Mutating an antibody Fv against a Borreliaceae cytosolic protein

Any site on a lysine-rich protein poses a chemical problem: its charged groups are well hydrated, and a binder must repay the water it displaces with matched polar partners or buried nonpolar surface. The target here was such a sequence, a cytosolic protein from Borreliaceae or possibly one domain of it. All structures and binding outcomes below came from prediction, and none was measured.

Target: MRQEKTSKMPFNKVVDRRLKVFWVIQKLQHNYFKNKKKYSLKNVVMMVNSILEKKGFKTVTKRTIQSDIKNFEEIGLLKTNFNPLGKNNGSFTYYIINKTLEKIANKAISKTYFIQKKKT

Starting Fv: VH: EVKLEESGGGLVQPGGSMKLSCVASGFKVRLYLMNWVRQSPEKGLDWVAEILSIFQHKVTHYAESVKGRFTISRDDSKNSVYLQMNNLRPEDTGIYYCTPEVDGFSYWGQGTLVTVSA VL: DVVMTQTPLSLPVSLGDQASISCRSSQSLEDEFFNSDLHWFLQKPGQSPKLLIYKEKKRKSGVPERFSGSGSGTDFTLKISRVEAEDLGVYFCSQDYYWPPTFGGGTKLEIK

Structure prediction before any mutation:
Amino acid sequence: MRQEKTSKMPFNKVVDRRLKVFWVIQKLQHNYFKNKKKYSLKNVVMMVNSILEKKGFKTVTKRTIQSDIKNFEEIGLLKTNFNPLGKNNGSFTYYIINKTLEKIANKAISKTYFIQKKKT
Amino acid sequence: EVKLEESGGGLVQPGGSMKLSCVASGFKVRLYLMNWVRQSPEKGLDWVAEILSIFQHKVTHYAESVKGRFTISRDDSKNSVYLQMNNLRPEDTGIYYCTPEVDGFSYWGQGTLVTVSA
Amino acid sequence: DVVMTQTPLSLPVSLGDQASISCRSSQSLEDEFFNSDLHWFLQKPGQSPKLLIYKEKKRKSGVPERFSGSGSGTDFTLKISRVEAEDLGVYFCSQDYYWPPTFGGGTKLEIK
């Protein structure tokens, strides 16, 4: 089952997935900033795949979502930041979003799909 | 100040090829959806092609009348958009404009004339 | 595709007259916030189109107040309260709510 009946544009699976990846990262980063709730790439993957399943799409691999995130890094939309958790405790990862590019990206997202106009 | 300058039009025989260029200043073309729109006396204004921003994976879309014959592309280092037109037909005749997606079609260049005639 | 139908095709006026130009869409252009992605352009002889009104009612900066847009759903009107010589030319409507963007056929505003 596909989402194209609410789309302003012809459906493109890669565009749709990458917009969902970015939206999930924005939500997780906001929750980290506001509520100090740490997250990981696993959380990004789980949330994106949950959205895909609810919309009738097949889930994707962690590698696919890592490629999407790498693309965002290459265009300067975000960068990955590592914070050590102390000696021998590893680290956690979070994303720093470029605020200027975020504003432009949000406008592009809202023009592409009607999904952001729904309540919730 | 936003400016757009289209070029590359001219006279061409049916079946021929032509490449149009659009140089933009005042904004970065890679950050916005960019369109080609053409105008003729017979058909008026009709949308031809779009290339999506880098936030949308640079996906391209085409009007059915040109799909398979035209290719839109972008060169970010030159802040330019292109339209490669192949297998041209008389109905492709018109003035071609390059426009960004900003509050509808807020900015237009002077256009470049393409004439397809035997 | 959404078909945009403009009437009349030609509108002869005297300077100082009120003018009304109609644009009808084959599908509703109204979004959930009662905004319509319906735009109006003026093309003067030898020039490219220039935006006058966007999103049905919003005048672009520098456009005189004598221009106003109205409408709902599928029926849209551009009004010019007092036509001046600089207003002569061809008026187009367009929509970009549904893909692909489409344009009206134009209305030529000209002197009687």

HC and LC mark the binder's heavy and light chains, each numbered sequentially. Each mutant was compared with the parent sequence, meaning the best design up to that point. The starting Fv could not be placed reliably on the target.

After HC R30->G, HC L31->A and LC W99->S, predicted affinity decreased relative to the parent sequence. These mutations stripped large side chains from CDR-H1 and CDR-L3, leaving less surface to bury. Neither complex was modelled reliably, so no contact could account for the drop.

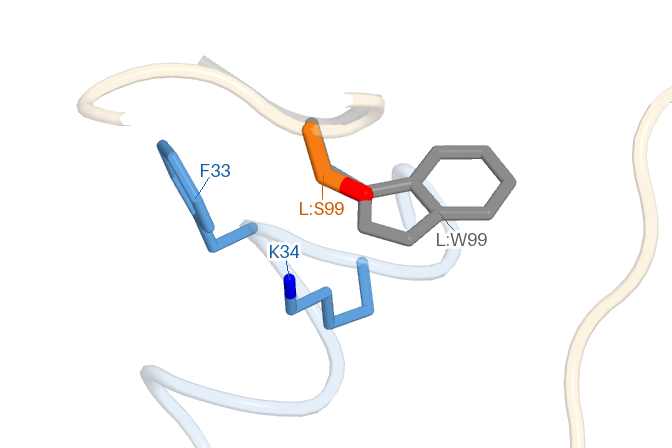
LC W99->S near target F33 and K34, with the parent laid onto the mutant's pose; close-ups show old side chains in gray, new ones in orange and target residues in blue. These views use one predicted model apiece and draw its polar contacts as dashes; the discussion ignores those that don't recur across predictions.

HC E101->D with LC Y97->L and LC W99->L was predicted to reduce affinity. An acid in CDR-H3 became shorter, and CDR-L3 traded aromatic rings for leucines. The placement remained uncertain, leaving the cause open.

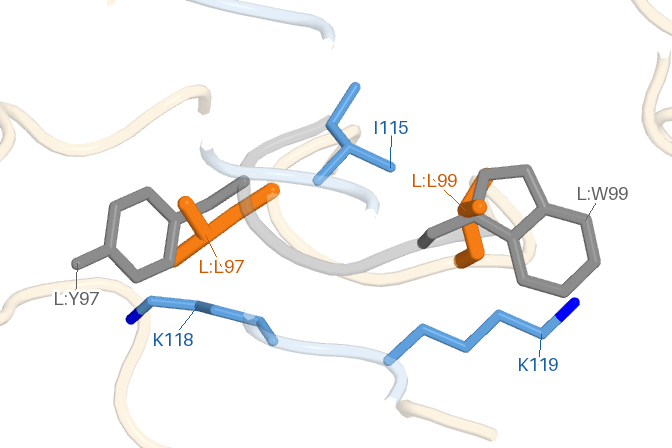
LC W99->L and LC Y97->L near target I115, K118 and K119, with the parent laid onto the mutant's pose.

HC L33->F, HC E50->A and LC Y97->F left the predicted hold on the target looser. They added a ring to CDR-H1, removed a charge from CDR-H2 and took a hydroxyl off CDR-L3. This extra hydrophobicity produced no dependable interface.

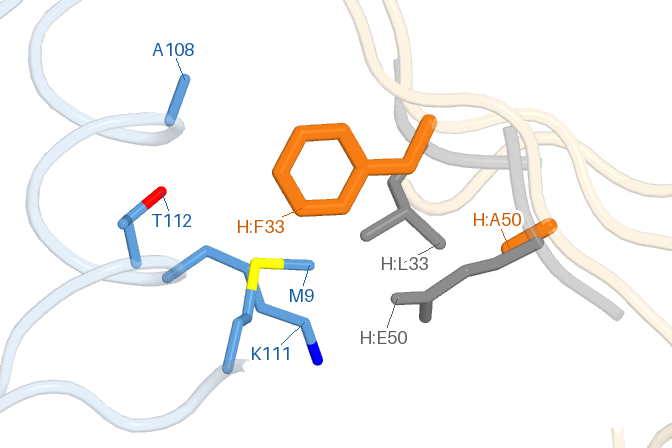
HC L33->F and HC E50->A with target M9, A108, K111 and T112.

Under HC L31->R, LC D96->R and LC Y97->D, computed binding was worse. CDR-H1 gained a positive charge and CDR-L3 a pair of opposite charges. A more positive binder might suit a basic target poorly, but there was no trustworthy pose to check this against.

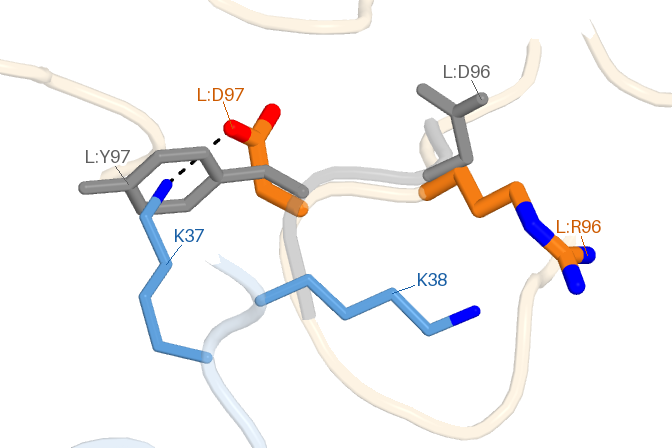
LC Y97->D and LC D96->R near target K37 and K38, with the parent laid onto the mutant's pose.

Against the parent sequence, HC R30->Y, LC D31->Q and LC D37->E likely lost on predicted binding. CDR-H1 exchanged a charge for a ring, while in CDR-L1 one acid was neutralized and another lengthened. Again the complex was too uncertain to interpret, and the starting Fv remained the parent sequence.

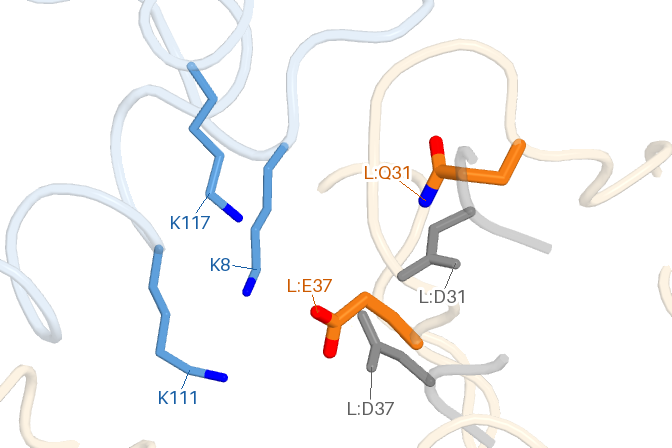
LC D37->E and LC D31->Q with target K8, K111 and K117.

HC H57->A, LC E32->P and LC F33->N raised predicted affinity, and a credible pose emerged. HC A57, in CDR-H2, lay against R18 on a target helix, where a methyl group may have fitted more easily than an imidazole. The new CDR-L1 residues made no consistent contact, though they could have reshaped their loop, so the credit could not be divided. This mutant became the parent sequence.

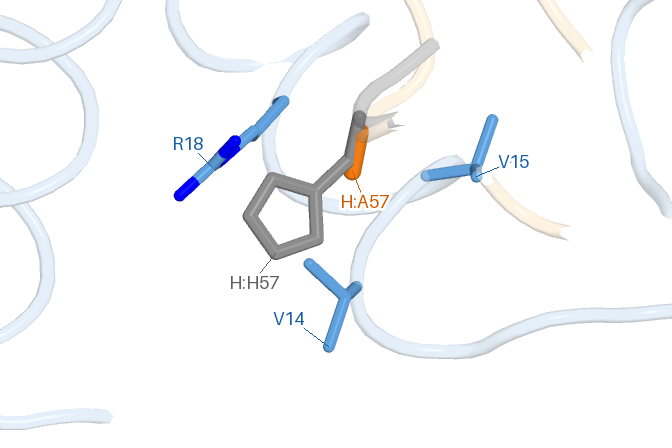
HC H57->A with target V14, V15 and R18.

Following HC I54->L, HC Q56->L and HC V102->Y, predicted affinity increased greatly, and the pose shifted. In CDR-H2, HC I54 had touched only target I75, whereas HC L54 rested against target N71, E74 and I75 and made a backbone hydrogen bond to target R18. HC Q56 had contacted target V15 and A108 and hydrogen-bonded to the A108 backbone. HC L56 gave up that bond and lay on target V15 and L19. In CDR-H3, HC Y102 grazed target I104 and K107, where the valine had made no lasting contact.

Between the new leucines, the unchanged HC F55 left target I75 and I104 and gained target L19, F22 and F72. Better burial of this ring among the helices plausibly outweighed the lost hydrogen bond and a lost salt bridge between LC D37 and target K8. All three mutations were carried forward.

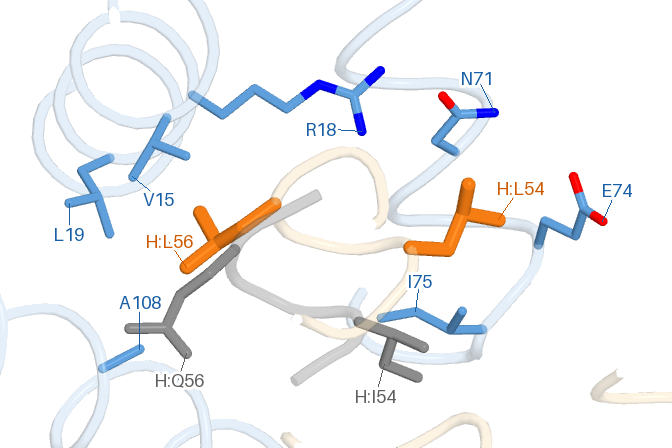
HC Q56->L and HC I54->L with target V15, R18, L19, N71, E74, I75 and A108.

HC L54->Y, HC V59->W and LC P32->M were predicted to reduce affinity sharply, and the model no longer settled on a pose. HC L54 had fitted against the helix bearing target I75, and HC V59 against target N12 and V15, so large rings may have crowded both places. LC P32 had only brushed target K117.

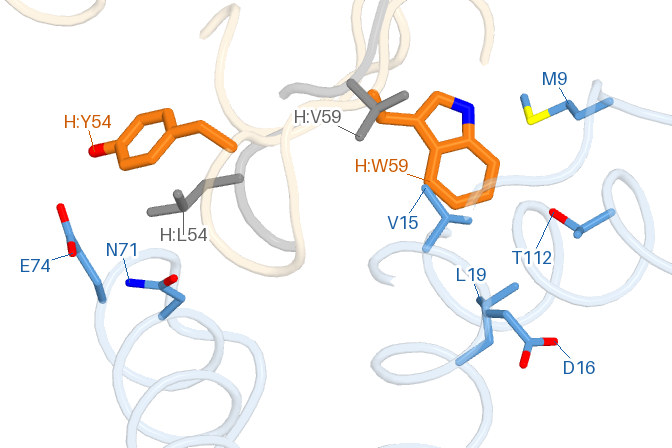
HC V59->W and HC L54->Y, laid onto the parent's pose, with target M9, V15, D16, L19, N71, E74 and T112.

HC L54->A, HC F55->I and LC P32->G left the modelled hold far looser. HC F55 had been surrounded by target L19, F22, F72, L77, A105 and A108, but the isoleucine reached only target I75 and I104. HC A54 lost the leucine's packing, and its backbone bonded to target N71 instead of R18. LC G32 made no stable contact, and HC A57 left target R18.

HC L56 picked up target A108 and a backbone hydrogen bond to target R18, and the salt bridge from LC D37 to target K8 returned. These gains did not compensate, which suggested that filling the hydrophobic pocket mattered more.

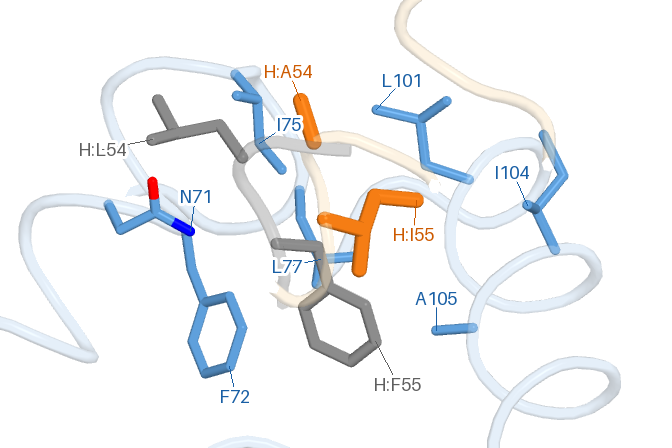
HC F55->I and HC L54->A with target N71, F72, I75, L77, L101, I104 and A105.

Under HC L33->T, HC V59->L and LC Y97->L, predicted binding was much worse, with no reliable placement. HC L33 had just reached target M9, HC V59 had sat on target N12 and V15, and LC Y97 had lain against K8 and F114, in loops near the target's two ends. Leucine may have been too long at HC 59, or a poor substitute for the flat ring at LC 97.

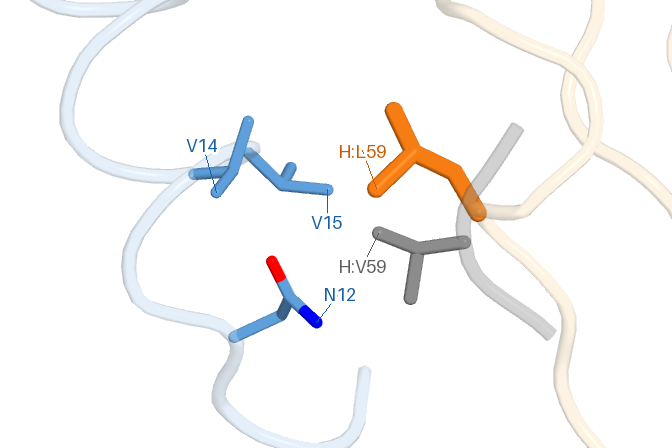
HC V59->L with target N12, V14 and V15.

Against the parent sequence, LC P32->S, LC Y97->L and LC W99->I likely lost by a wide margin on predicted binding. The pose became uncertain. Besides the light touch of LC P32 on target K117, the mutations put at stake LC Y97 on target K8 and F114 and LC W99 on target M9 and P10. Smaller aliphatic groups probably could not replace the broad CDR-L3 rings, although neither ring was tested alone.

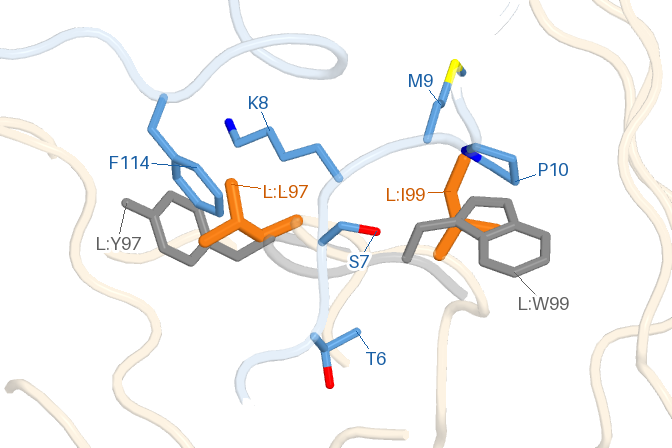
LC W99->I and LC Y97->L, laid onto the parent's pose, with target T6, S7, K8, M9, P10 and F114.

With the parent sequence as baseline, HC R30->K and LC D37->Y raised predicted affinity. HC R30 had only skimmed target I75, while the lysine settled against it, presumably through its methylene chain. LC D37 had lacked a steady partner, and the tyrosine lightly touched target I115. Nearby, LC P32 now packed against target I115, Q116 and K117. Closer fit at either edge could have explained the gain, and both mutations were kept.

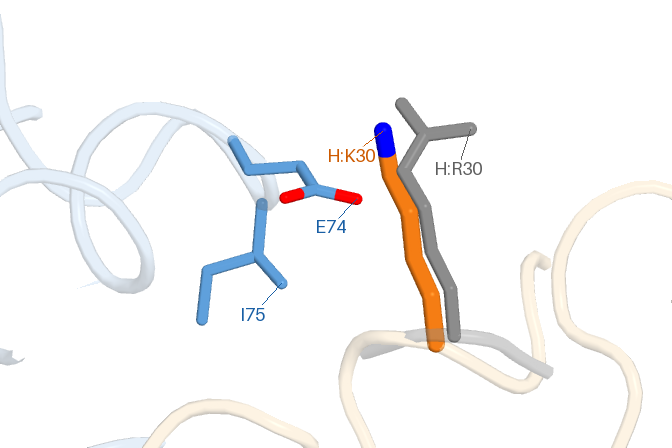
HC R30->K with target E74 and I75.

After HC Y32->M and HC L56->S, predicted affinity decreased steeply and the complex lost its defined pose. HC Y32, in CDR-H1, had covered target I104, and HC L56 had covered target V15 and L19. A flexible methionine and a small polar serine were probably poorer partners for these nonpolar helix faces.

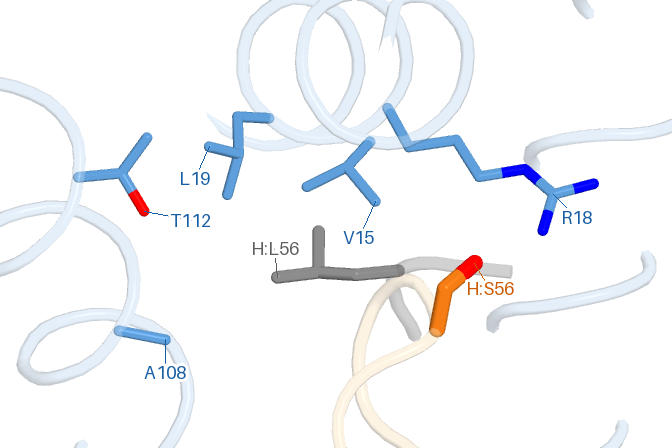
HC L56->S with target V15, R18, L19, A108 and T112.

HC L54->I, HC L56->I and LC N33->D were predicted to reduce affinity severely, and no dependable pose survived. The leucines had flanked HC F55, meeting target R18, N71, E74 and I75 on one side and target V15 and L19 on the other. Isoleucine is the same size but branches next to the backbone, which may have distorted the loop. The new charge at LC 33, where asparagine had grazed target I115, could also have contributed.

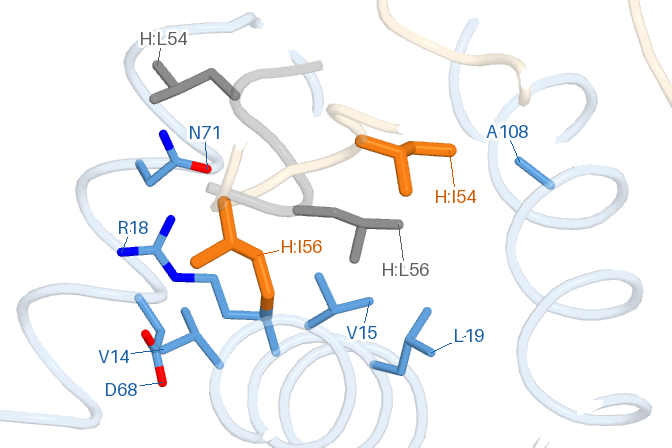
HC L56->I and HC L54->I with target V14, V15, R18, L19, D68, N71 and A108.

LC Y98->K and LC P101->I, both in CDR-L3, left the predicted hold looser. LC Y98 had rested on target F114, whereas the lysine contacted target T6 and hydrogen-bonded to the backbone of target K5. Neither residue at LC 101 made steady contact. HC E101 also lost target K111, and LC P32 lost target K117. The new hydrogen bond, even with LC K55 no longer near the like charge of target K107, apparently did not repay the lost packing.

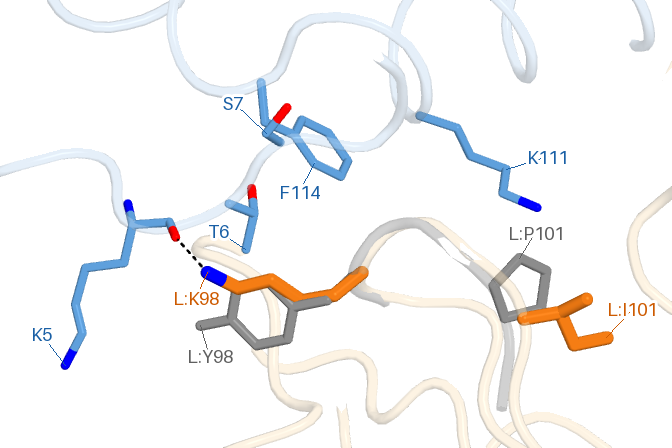
LC Y98->K and LC P101->I with target K5, T6, S7, K111 and F114.

The best design overall carried HC R30->K, I54->L, Q56->L, H57->A and V102->Y, with LC E32->P, F33->N and D37->Y. It had a confidently modelled interface and was predicted to bind far better than the starting Fv.

Final Fv: VH: EVKLEESGGGLVQPGGSMKLSCVASGFKVKLYLMNWVRQSPEKGLDWVAEILSLFLAKVTHYAESVKGRFTISRDDSKNSVYLQMNNLRPEDTGIYYCTPEYDGFSYWGQGTLVTVSA VL: DVVMTQTPLSLPVSLGDQASISCRSSQSLEDPNFNSYLHWFLQKPGQSPKLLIYKEKKRKSGVPERFSGSGSGTDFTLKISRVEAEDLGVYFCSQDYYWPPTFGGGTKLEIK

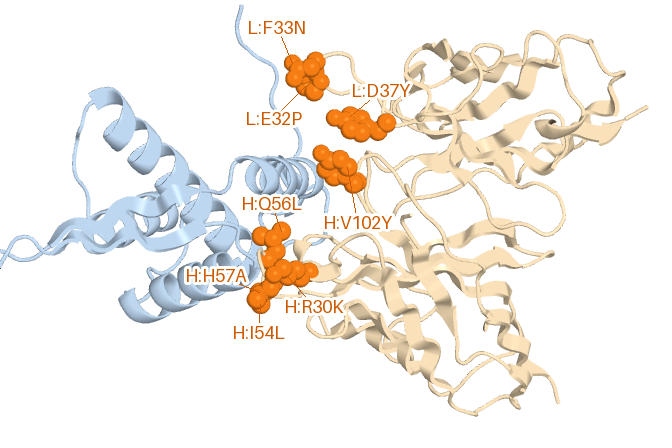
The final complex, with the target in pale blue, the binder in pale orange and side chains that differ from the start as orange spheres.

For this basic target, the predictions favored a largely hydrophobic interface centered on CDR-H2. That meant an aromatic ring at HC 55 in the pocket around target L19, F22 and F72, leucines at HC 54 and 56, and compact residues at HC 57 and 59. HC L31 and Y32 covered target I104, with HC K30 against target I75. On the light chain, aromatics at LC 97, 98 and 99 met target K8, M9, P10 and F114, and LC P32 met the loop from target I115 to K117. Charge pairing appeared secondary, though HC D103 formed a salt bridge with target K107.

The predictions argued against shrinking, enlarging or beta-branching the CDR-H2 leucines, replacing HC F55, adding bulk at HC 59, or trading CDR-L3 rings for aliphatic or charged groups. Because every mutant combined several mutations, these preferences remained inferences about individual positions.